# Designing a minibinder against a TIGR00370 family protein

The target is a TIGR00370 family protein from Mycobacteriales, and the sequence used here may cover just one of its domains.

Target sequence: MVEVRYDGPDLARVADLLGRSADEVVAAHTGSLWTAQFLGFSPGFAYLTNPGAGLAVPRRPSPRARVPAGSVALGSEYSAVYPSATPGGWQLIGSTDTPLWDPERDPPSPLAPGSLVQFVAVA

Starting minibinder, 65 residues: SEEEREREREKRWMKRFYERNYEFLAELLEELDKSPDSSDDNEDRKKRIRENMEMILEALKEMDV

In silico complex, binder last:
Amino acid sequence: MVEVRYDGPDLARVADLLGRSADEVVAAHTGSLWTAQFLGFSPGFAYLTNPGAGLAVPRRPSPRARVPAGSVALGSEYSAVYPSATPGGWQLIGSTDTPLWDPERDPPSPLAPGSLVQFVAVA
Amino acid sequence: SEEEREREREKRWMKRFYERNYEFLAELLEELDKSPDSSDDNEDRKKRIRENMEMILEALKEMDV
């Protein structure tokens, strides 16, 4: 379970792209489980899929130079949580304090291919 | 020194992570190539997998001296 504050700078843009309200985007993102299809280059970054959510959106035309750690994002058919601050062009819909990369843990990331993720909206 | 040993442990862990993830991604790419699905979504998925595999190889080259 990943608690998300849906305060992302791109939430309104995502809603507009989908012809939905921001509340409907949040309901879709939290309404069912996401599955980690594969892990990316960055440790802790998992490409999450949920075809039933209907949240496929294009990346931003101009990527941000720095996306903060904990940013919750949408890109193409995927959602992801940025485990560390990196450049990126995914649409940022929220933020979380859930640690997805901690080198002091074993394993350092809770996500592996096949992992199920439930997002929960919090204030 | 303690700092040097810590840095070496982190390097070894990162190398293992990259190697394991590369192998997983390579197997996934093979499965997708066997699929009769030729949709644009499937081609984009393969493209993203290949891009991540390239970044992993580059990182591994930087680690091997």

The site spans strands and loops. On the target, a strand carrying Q37, F38 and L39 runs into a loop of G40, F41, S42 and P43. Y47 and Y78 also sit in strands, while other loops supply R59, S76, E77 and several residues from W101 to P113. The binder's residues are located by its two helices, helix 1 and helix 2.

All structures here are predicted, and every binding outcome is computed from them rather than measured. Each step makes one or more changes to the baseline, the best design so far. Position numbers in a change always refer to the binder.

## Helix 1 and the target's P103 loop

Step 1. E to I at position 10 in the binder is expected to raise affinity for the target. The starting design has no reliably predicted placement, whereas the variant settles with I10, on helix 1, against target P103. A nonpolar side chain plausibly suits the proline ring better than a carboxylate, though there are no earlier contacts to compare. The variant becomes the baseline.

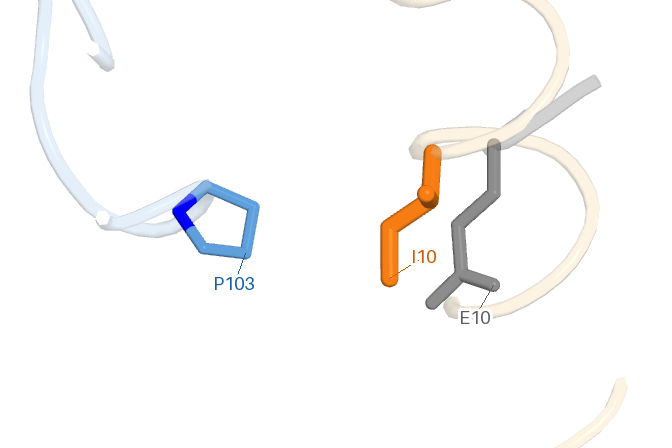
E to I at position 10 beside target P103, with the old side chain in gray, the new one in orange and target residues in blue. Each close-up shows one of several predicted models, with close polar atoms joined by dashes; the discussion ignores those that don't recur across predictions.

## Helix 2 and the target's charged and aromatic residues

Step 2. The variant with D to S at position 41 and M to K at position 55 is a keeper, predicted to bind the target better. On helix 2, D41 holds a negative charge near target E77, while S41 hydrogen bonds to that glutamate. Position 55 rests on target F41 either way. Binder D44 also gains a hydrogen bond to target S76, and binder R48 a contact with target R59. Relief of repulsion is a likely reason, but neither change is tested alone.

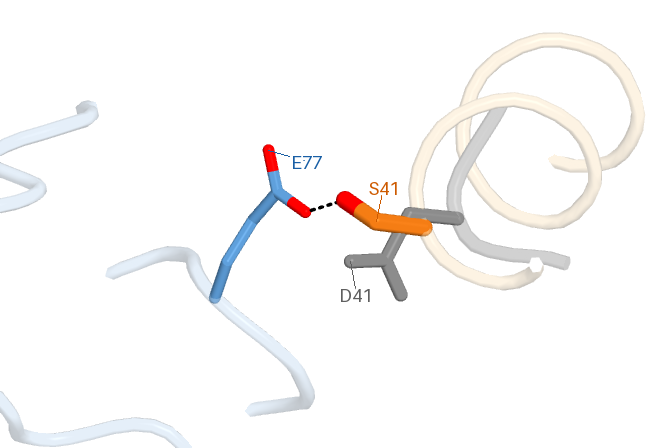
D to S at position 41, with target E77.

Step 3. For the variant with R to I at position 48 and N to I at position 52, predicted affinity rises relative to the baseline. R48 lies on target Y47 but close to the like charge of target R59; I48 lies on target F38 and Y47. N52 hydrogen bonds to target Y47 and the F41 backbone, while I52 fits against target F38, G40, F41 and Y47.

Binder R45 now reaches target F38, although the D44 bond to target S76 and the I56 contact with target F41 drop out. This aromatic patch appears to reward nonpolar cover enough to offset the lost hydrogen bonds. Both isoleucines carry forward.

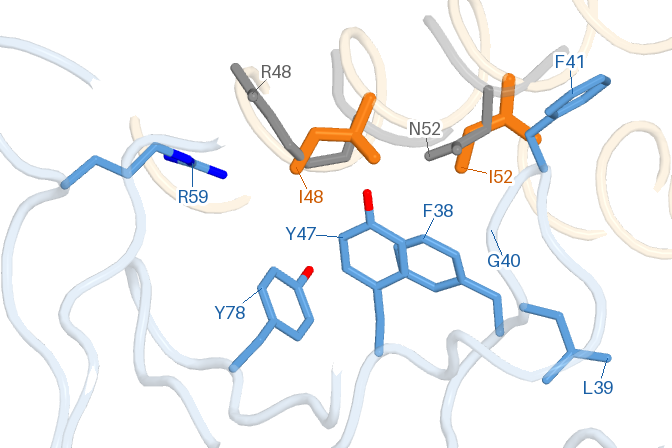
R to I at position 48 and N to I at position 52, among target residues including F38, F41, Y47 and R59.

Step 4. With E to K at position 6, D to E at position 44 and E to A at position 54, predicted binding holds. E6 only grazes target P103 and E104, whereas K6 forms a salt bridge with E104. Either acid at position 44 pairs with target R59, and position 54 has no lasting target contact. Binder R9 loses its hydrogen bond to the target P103 backbone, which may cancel the new bridge. The baseline stays.

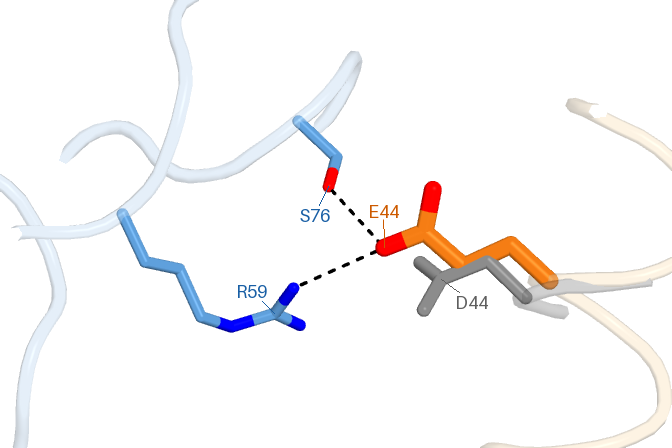
D to E at position 44, with target R59 and S76.

## The target's F38 to F41 segment

Step 5. Per the model, binding after N to L at position 21, F to A at position 24 and A to Y at position 59 moves sharply downward. In the baseline, N21 hydrogen bonds to the backbone of target L39 and G40, F24 lies against target F38 and P113, and A59 touches target F41. The variant cannot be placed with confidence. Leucine cannot make those side-chain hydrogen bonds, alanine lacks the ring and tyrosine adds bulk, so any of the three could contribute. None is kept.

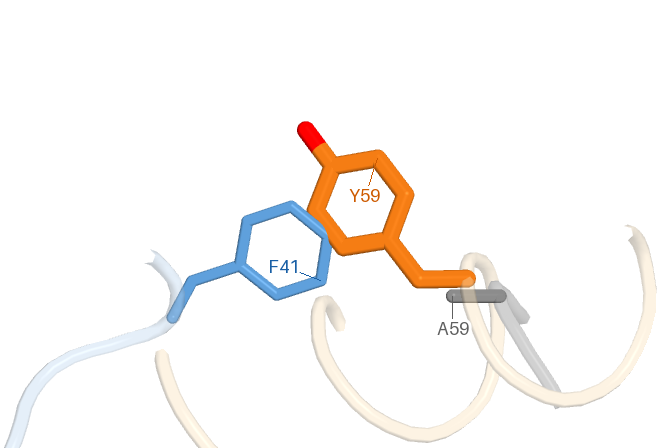
A to Y at position 59 beside target F41, with the variant laid onto the earlier design's pose.

Step 6. Y to A at position 18 together with F to K at position 24 is expected to lower affinity greatly. These helix 1 rings cover different spots, Y18 on target F41 and F24 on target F38 and P113. Neither replacement keeps a stable contact. Lost aromatic packing is the likely cost, although its split between the positions is unknown. The variant is discarded.

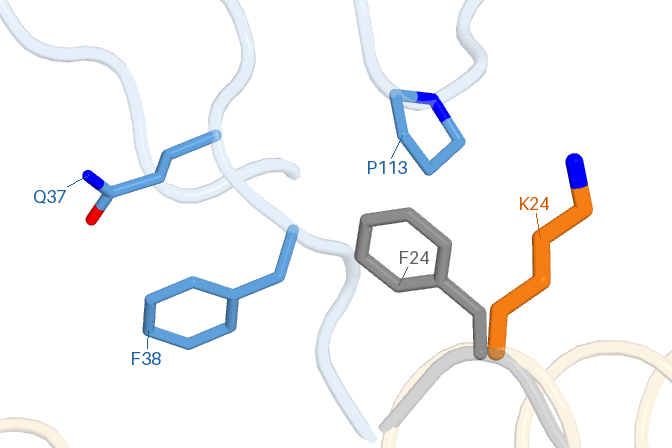
F to K at position 24, with target Q37, F38 and P113.

Step 7. The variant with N to V at position 21 and I to V at position 56 is one to drop, predicted to bind far worse. No dependable placement emerges. Binder I56 only brushes target F41 in the baseline, so suspicion falls mainly on position 21, where valine cannot reproduce the asparagine's hydrogen bonds to the target L39 and G40 backbone.

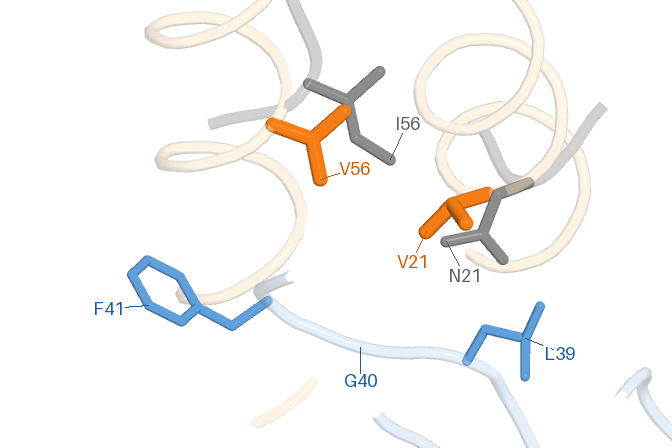
N to V at position 21 and I to V at position 56, with target L39, G40 and F41.

## Helix 1, from its N-terminal end to the target's P43 loop

Step 8. For the variant with R to T at position 5, predicted affinity stays level. Neither side chain engages the target consistently, which fits a position outside the interface. The baseline keeps R5.

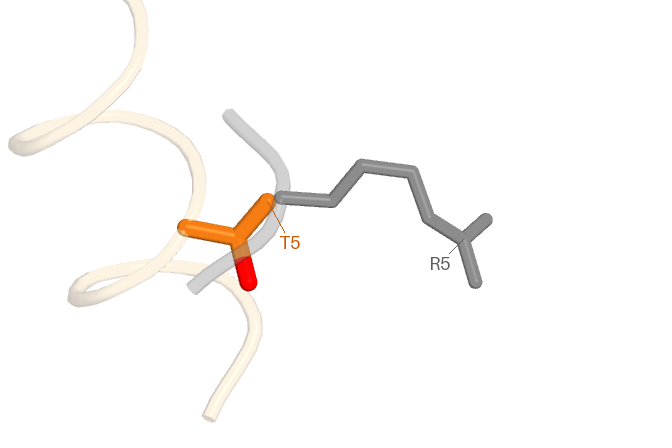
R to T at position 5, with no target residue close enough to be drawn.

Step 9. With E to K at position 6, F to Y at position 17 and A to K at position 59, predicted binding improves. K6 turns a glancing contact into packing and a salt bridge with target E104. Y17 keeps the phenylalanine's contacts with target L39, S42 and P43 and adds a hydrogen bond to the target G40 backbone. Position 59 stays against target F41. Binder W13 gains target S109, while R9 again loses its bond to target P103.

Since K6 brings no net gain in the combination of step 4, the tyrosine hydroxyl is an appealing explanation, but it is not isolated. All three changes enter the baseline.

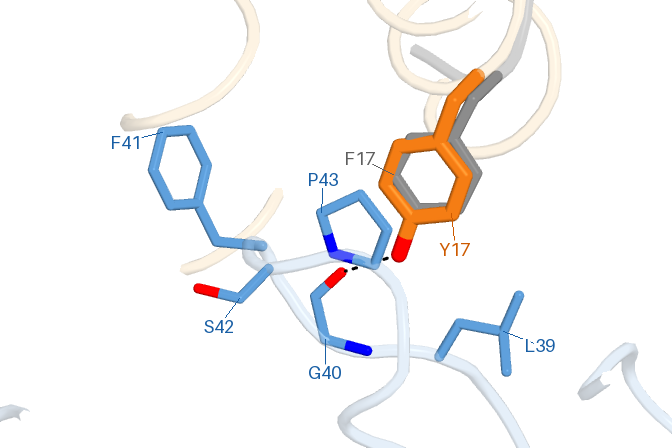
F to Y at position 17, with target L39 through P43.

Step 10. Modelled binding after W to F at position 13 and Y to F at position 17 moves downward. F13 retains target P43, W101 and P108 but no longer reaches S109. F17 still lies on the target loop, trading L39 for F41, but lacks the bond to G40. Binder I52 also loses target F41. The larger ring, the hydroxyl or both seem useful, and W13 and Y17 stay.

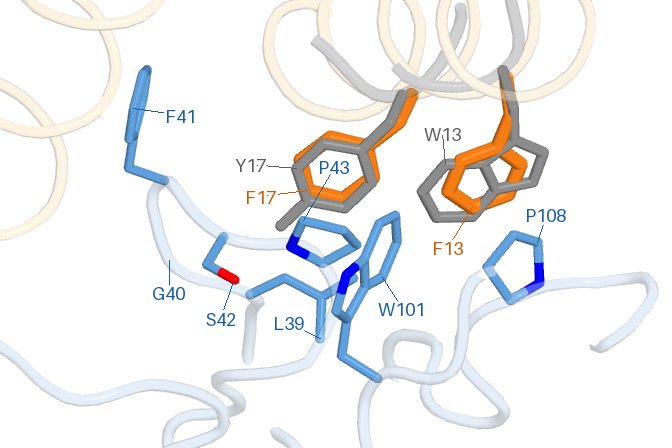
W to F at position 13 and Y to F at position 17, with target residues including G40, P43, W101 and P108.

## Both helices along the target's Q37 to P43 stretch

Step 11. K to N at position 6 with R to W at position 45 is expected to lower affinity. N6 gives up the salt bridge and hardly meets target E104. On helix 2, R45 lies along target Q37 and F38, hydrogen bonds to Q37 and Y78, and pairs with the charge of E77. W45 keeps the packing and hydrogen bonds to target E77 and Y78, but is neutral. Binder R9 regains its bond to target P103, yet the lost charge pairs probably matter more. Neither change is kept.

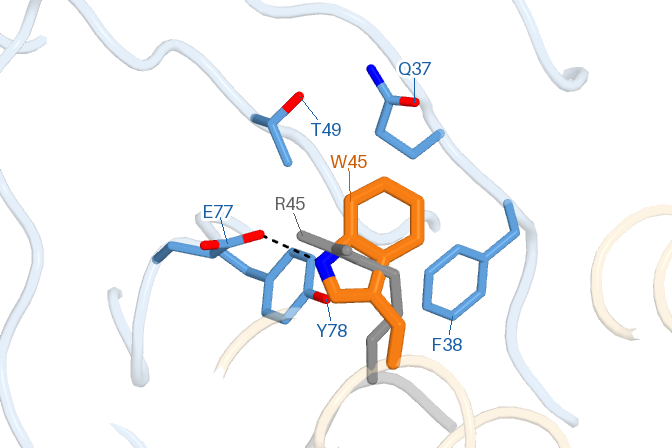
R to W at position 45, with target residues including Q37, F38, E77 and Y78.

Step 12. The variant with Y to A at position 17 and S to T at position 41 is dropped, with far worse predicted binding. A17 loses the tyrosine's packing and its bond to target G40. The damage extends along helix 1, as I10 loses target W101 and W13 loses target P43 and S109. Serine and threonine at position 41 both just skim target E77 here, so the missing ring is the likelier cause.

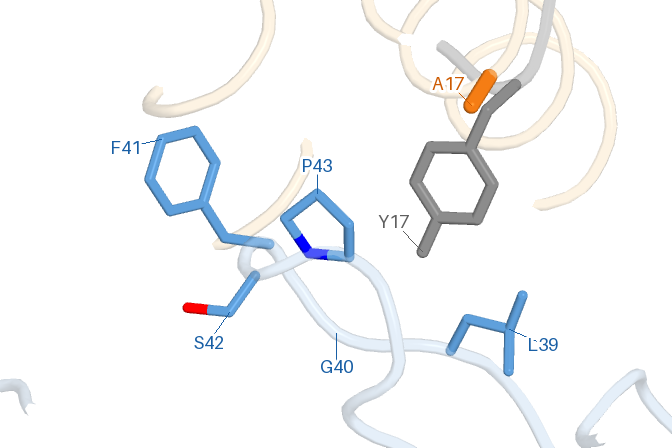
Y to A at position 17, with target L39 through P43.

Step 13. For the variant with N to D at position 21 and L to E at position 28, predicted affinity falls steeply. D21 touches target L39 without the asparagine's backbone hydrogen bonds; it has a similar shape but no amide to act as donor. E28 gives up the leucine's hold on target F38 and only grazes Q37. Binder Y18 gains a bond to the target F41 backbone, but binder Y17 and R45 lose contacts. Burying negative charge here is probably costly, and the baseline stands.

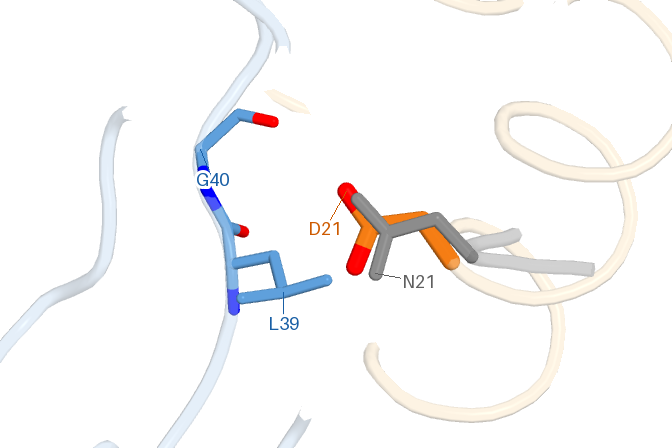
N to D at position 21, with target L39 and G40.

Step 14. With I to Q at position 52 and K to E at position 59, predicted binding worsens. Q52 touches target G40 and hydrogen bonds to the F41 backbone, but loses the isoleucine's packing against target F38, F41 and Y47. Position 59 meets target F41 with either charge. Binder I56 gains target F41, while R45 loses target F38. As in step 3, position 52 seems better served by a nonpolar side chain, though the charge reversal may also count. Both changes are set aside.

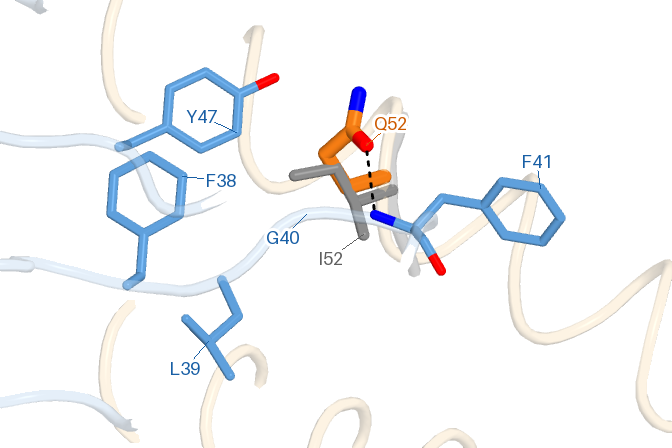
I to Q at position 52, with target F38 through F41 and Y47.

## The faces toward target W101, F41 and F38

Step 15. Per the model, binding after E to P at position 2 and M to L at position 14 moves upward. Position 2 has no persistent target contact in either form, and L14 sits against target P43 and W101 just as M14 does. The contacts therefore do not explain the gain. The less flexible leucine may fit better, or proline may suit the start of helix 1. Both carry forward.

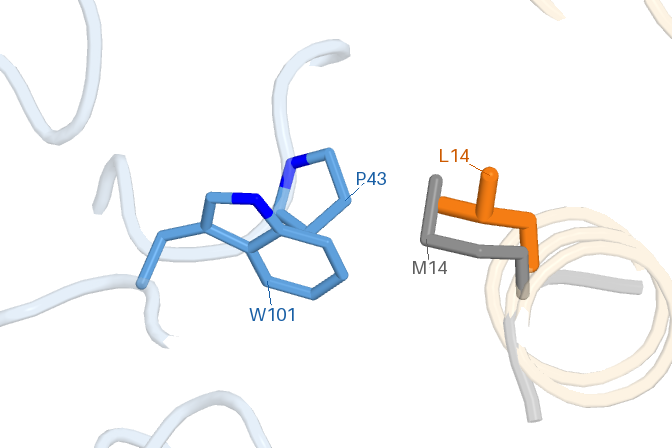
M to L at position 14, with target P43 and W101.

Step 16. Y to L at position 17 with Y to M at position 18 is expected to lower affinity severely. L17 loses the tyrosine's grip on target L39, G40, S42 and P43, and M18 barely reaches target F41, where Y18 rests. Binder W13 also loses target P43, and binder S41 its hydrogen bond to target E77. Hydrophobicity alone apparently cannot replace this pair of rings, so both tyrosines stay.

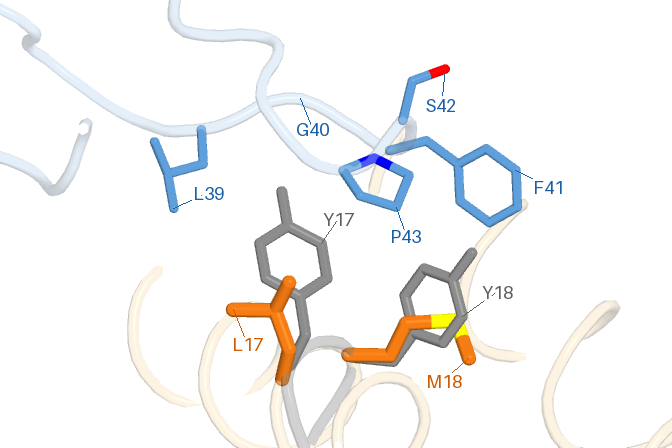
Y to L at position 17 and Y to M at position 18, with target L39 through P43.

Step 17. The variant with L to V at position 25 and I to V at position 48 shows no real gain or loss in predicted binding. Both valines still touch target F38, and V48 keeps target Y47 while losing Y78. Binder I52 loses target F41. Slightly smaller nonpolar residues seem tolerated here, and the baseline is unchanged.

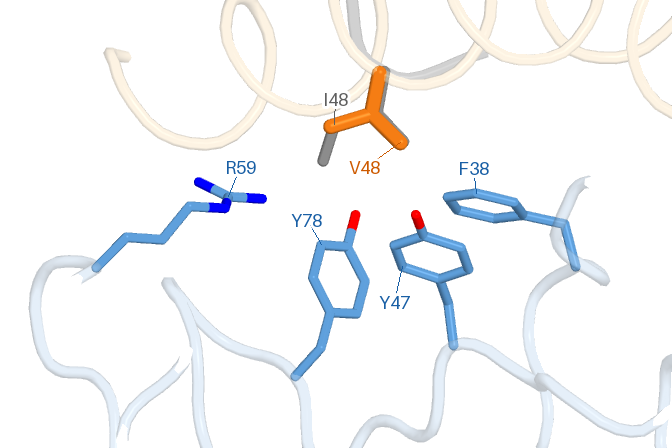
I to V at position 48, with target F38, Y47, R59 and Y78.

Step 18. For the variant with N to R at position 21 and K to N at position 55, predicted affinity falls a long way. R21 touches target L39 but loses the hydrogen bonds to the L39 and G40 backbone, and binder Y17 loses target S42. Position 55 stays on target F41. Arginine can donate hydrogen bonds but is probably too long to place them as asparagine does. The variant is discarded.

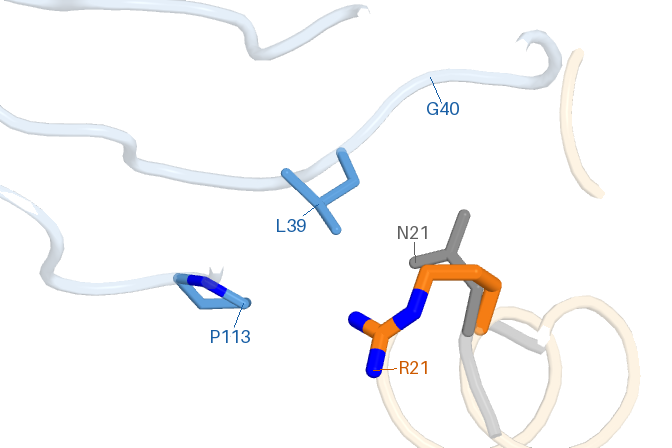
N to R at position 21, with target L39, G40 and P113.

## The whole interface

The best design is the baseline set in step 15. It has a confidently modelled interface and is predicted to bind far better than the start. Its new residues are P2, K6, I10, L14, Y17, S41, I48, I52, K55 and K59.

Final sequence: SPEERKRERIKRWLKRYYERNYEFLAELLEELDKSPDSSDSNEDRKKIIREIMEKILEKLKEMDV

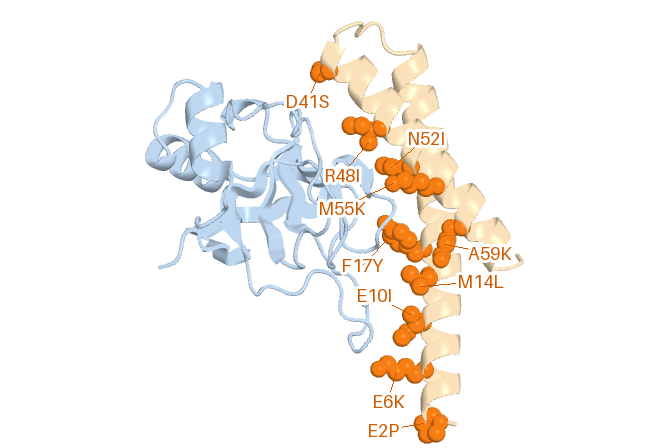
The whole final complex, with the target in pale blue, the binder in pale orange and side chains that differ from the start as orange spheres.

On helix 1, the predictions favor tyrosine at position 17 and asparagine at 21, which both hydrogen bond to the target backbone around G40. Every variant that replaces N21, or removes the ring at 17, is predicted to bind far worse, although each carries other changes too. Around this center, the favored design has aromatic residues at 18 and 24 against target F41 and F38, and aliphatic ones at 25 and 28 on target F38. Binder I10, W13 and L14 cover the target's patch of prolines and W101, and K6 pairs with target E104.

On helix 2, the predictions favor branched nonpolar side chains at 48 and 52 over target F38 and Y47, with arginine at 45 and a small neutral residue at 41 beside target E77. Binder D44 bonds to target S76, I49 adds cover on target F38, and positions 55, 56 and 59 gather around target F41.

The predictions argue against placing like charges next to target E77 or R59, giving up the charge pairs at positions 6 and 45 together, stripping the rings from helix 1, or putting polar side chains at positions 24, 28 and 52. Most of these preferences come from grouped changes, so they are firmer as a pattern than at any single position.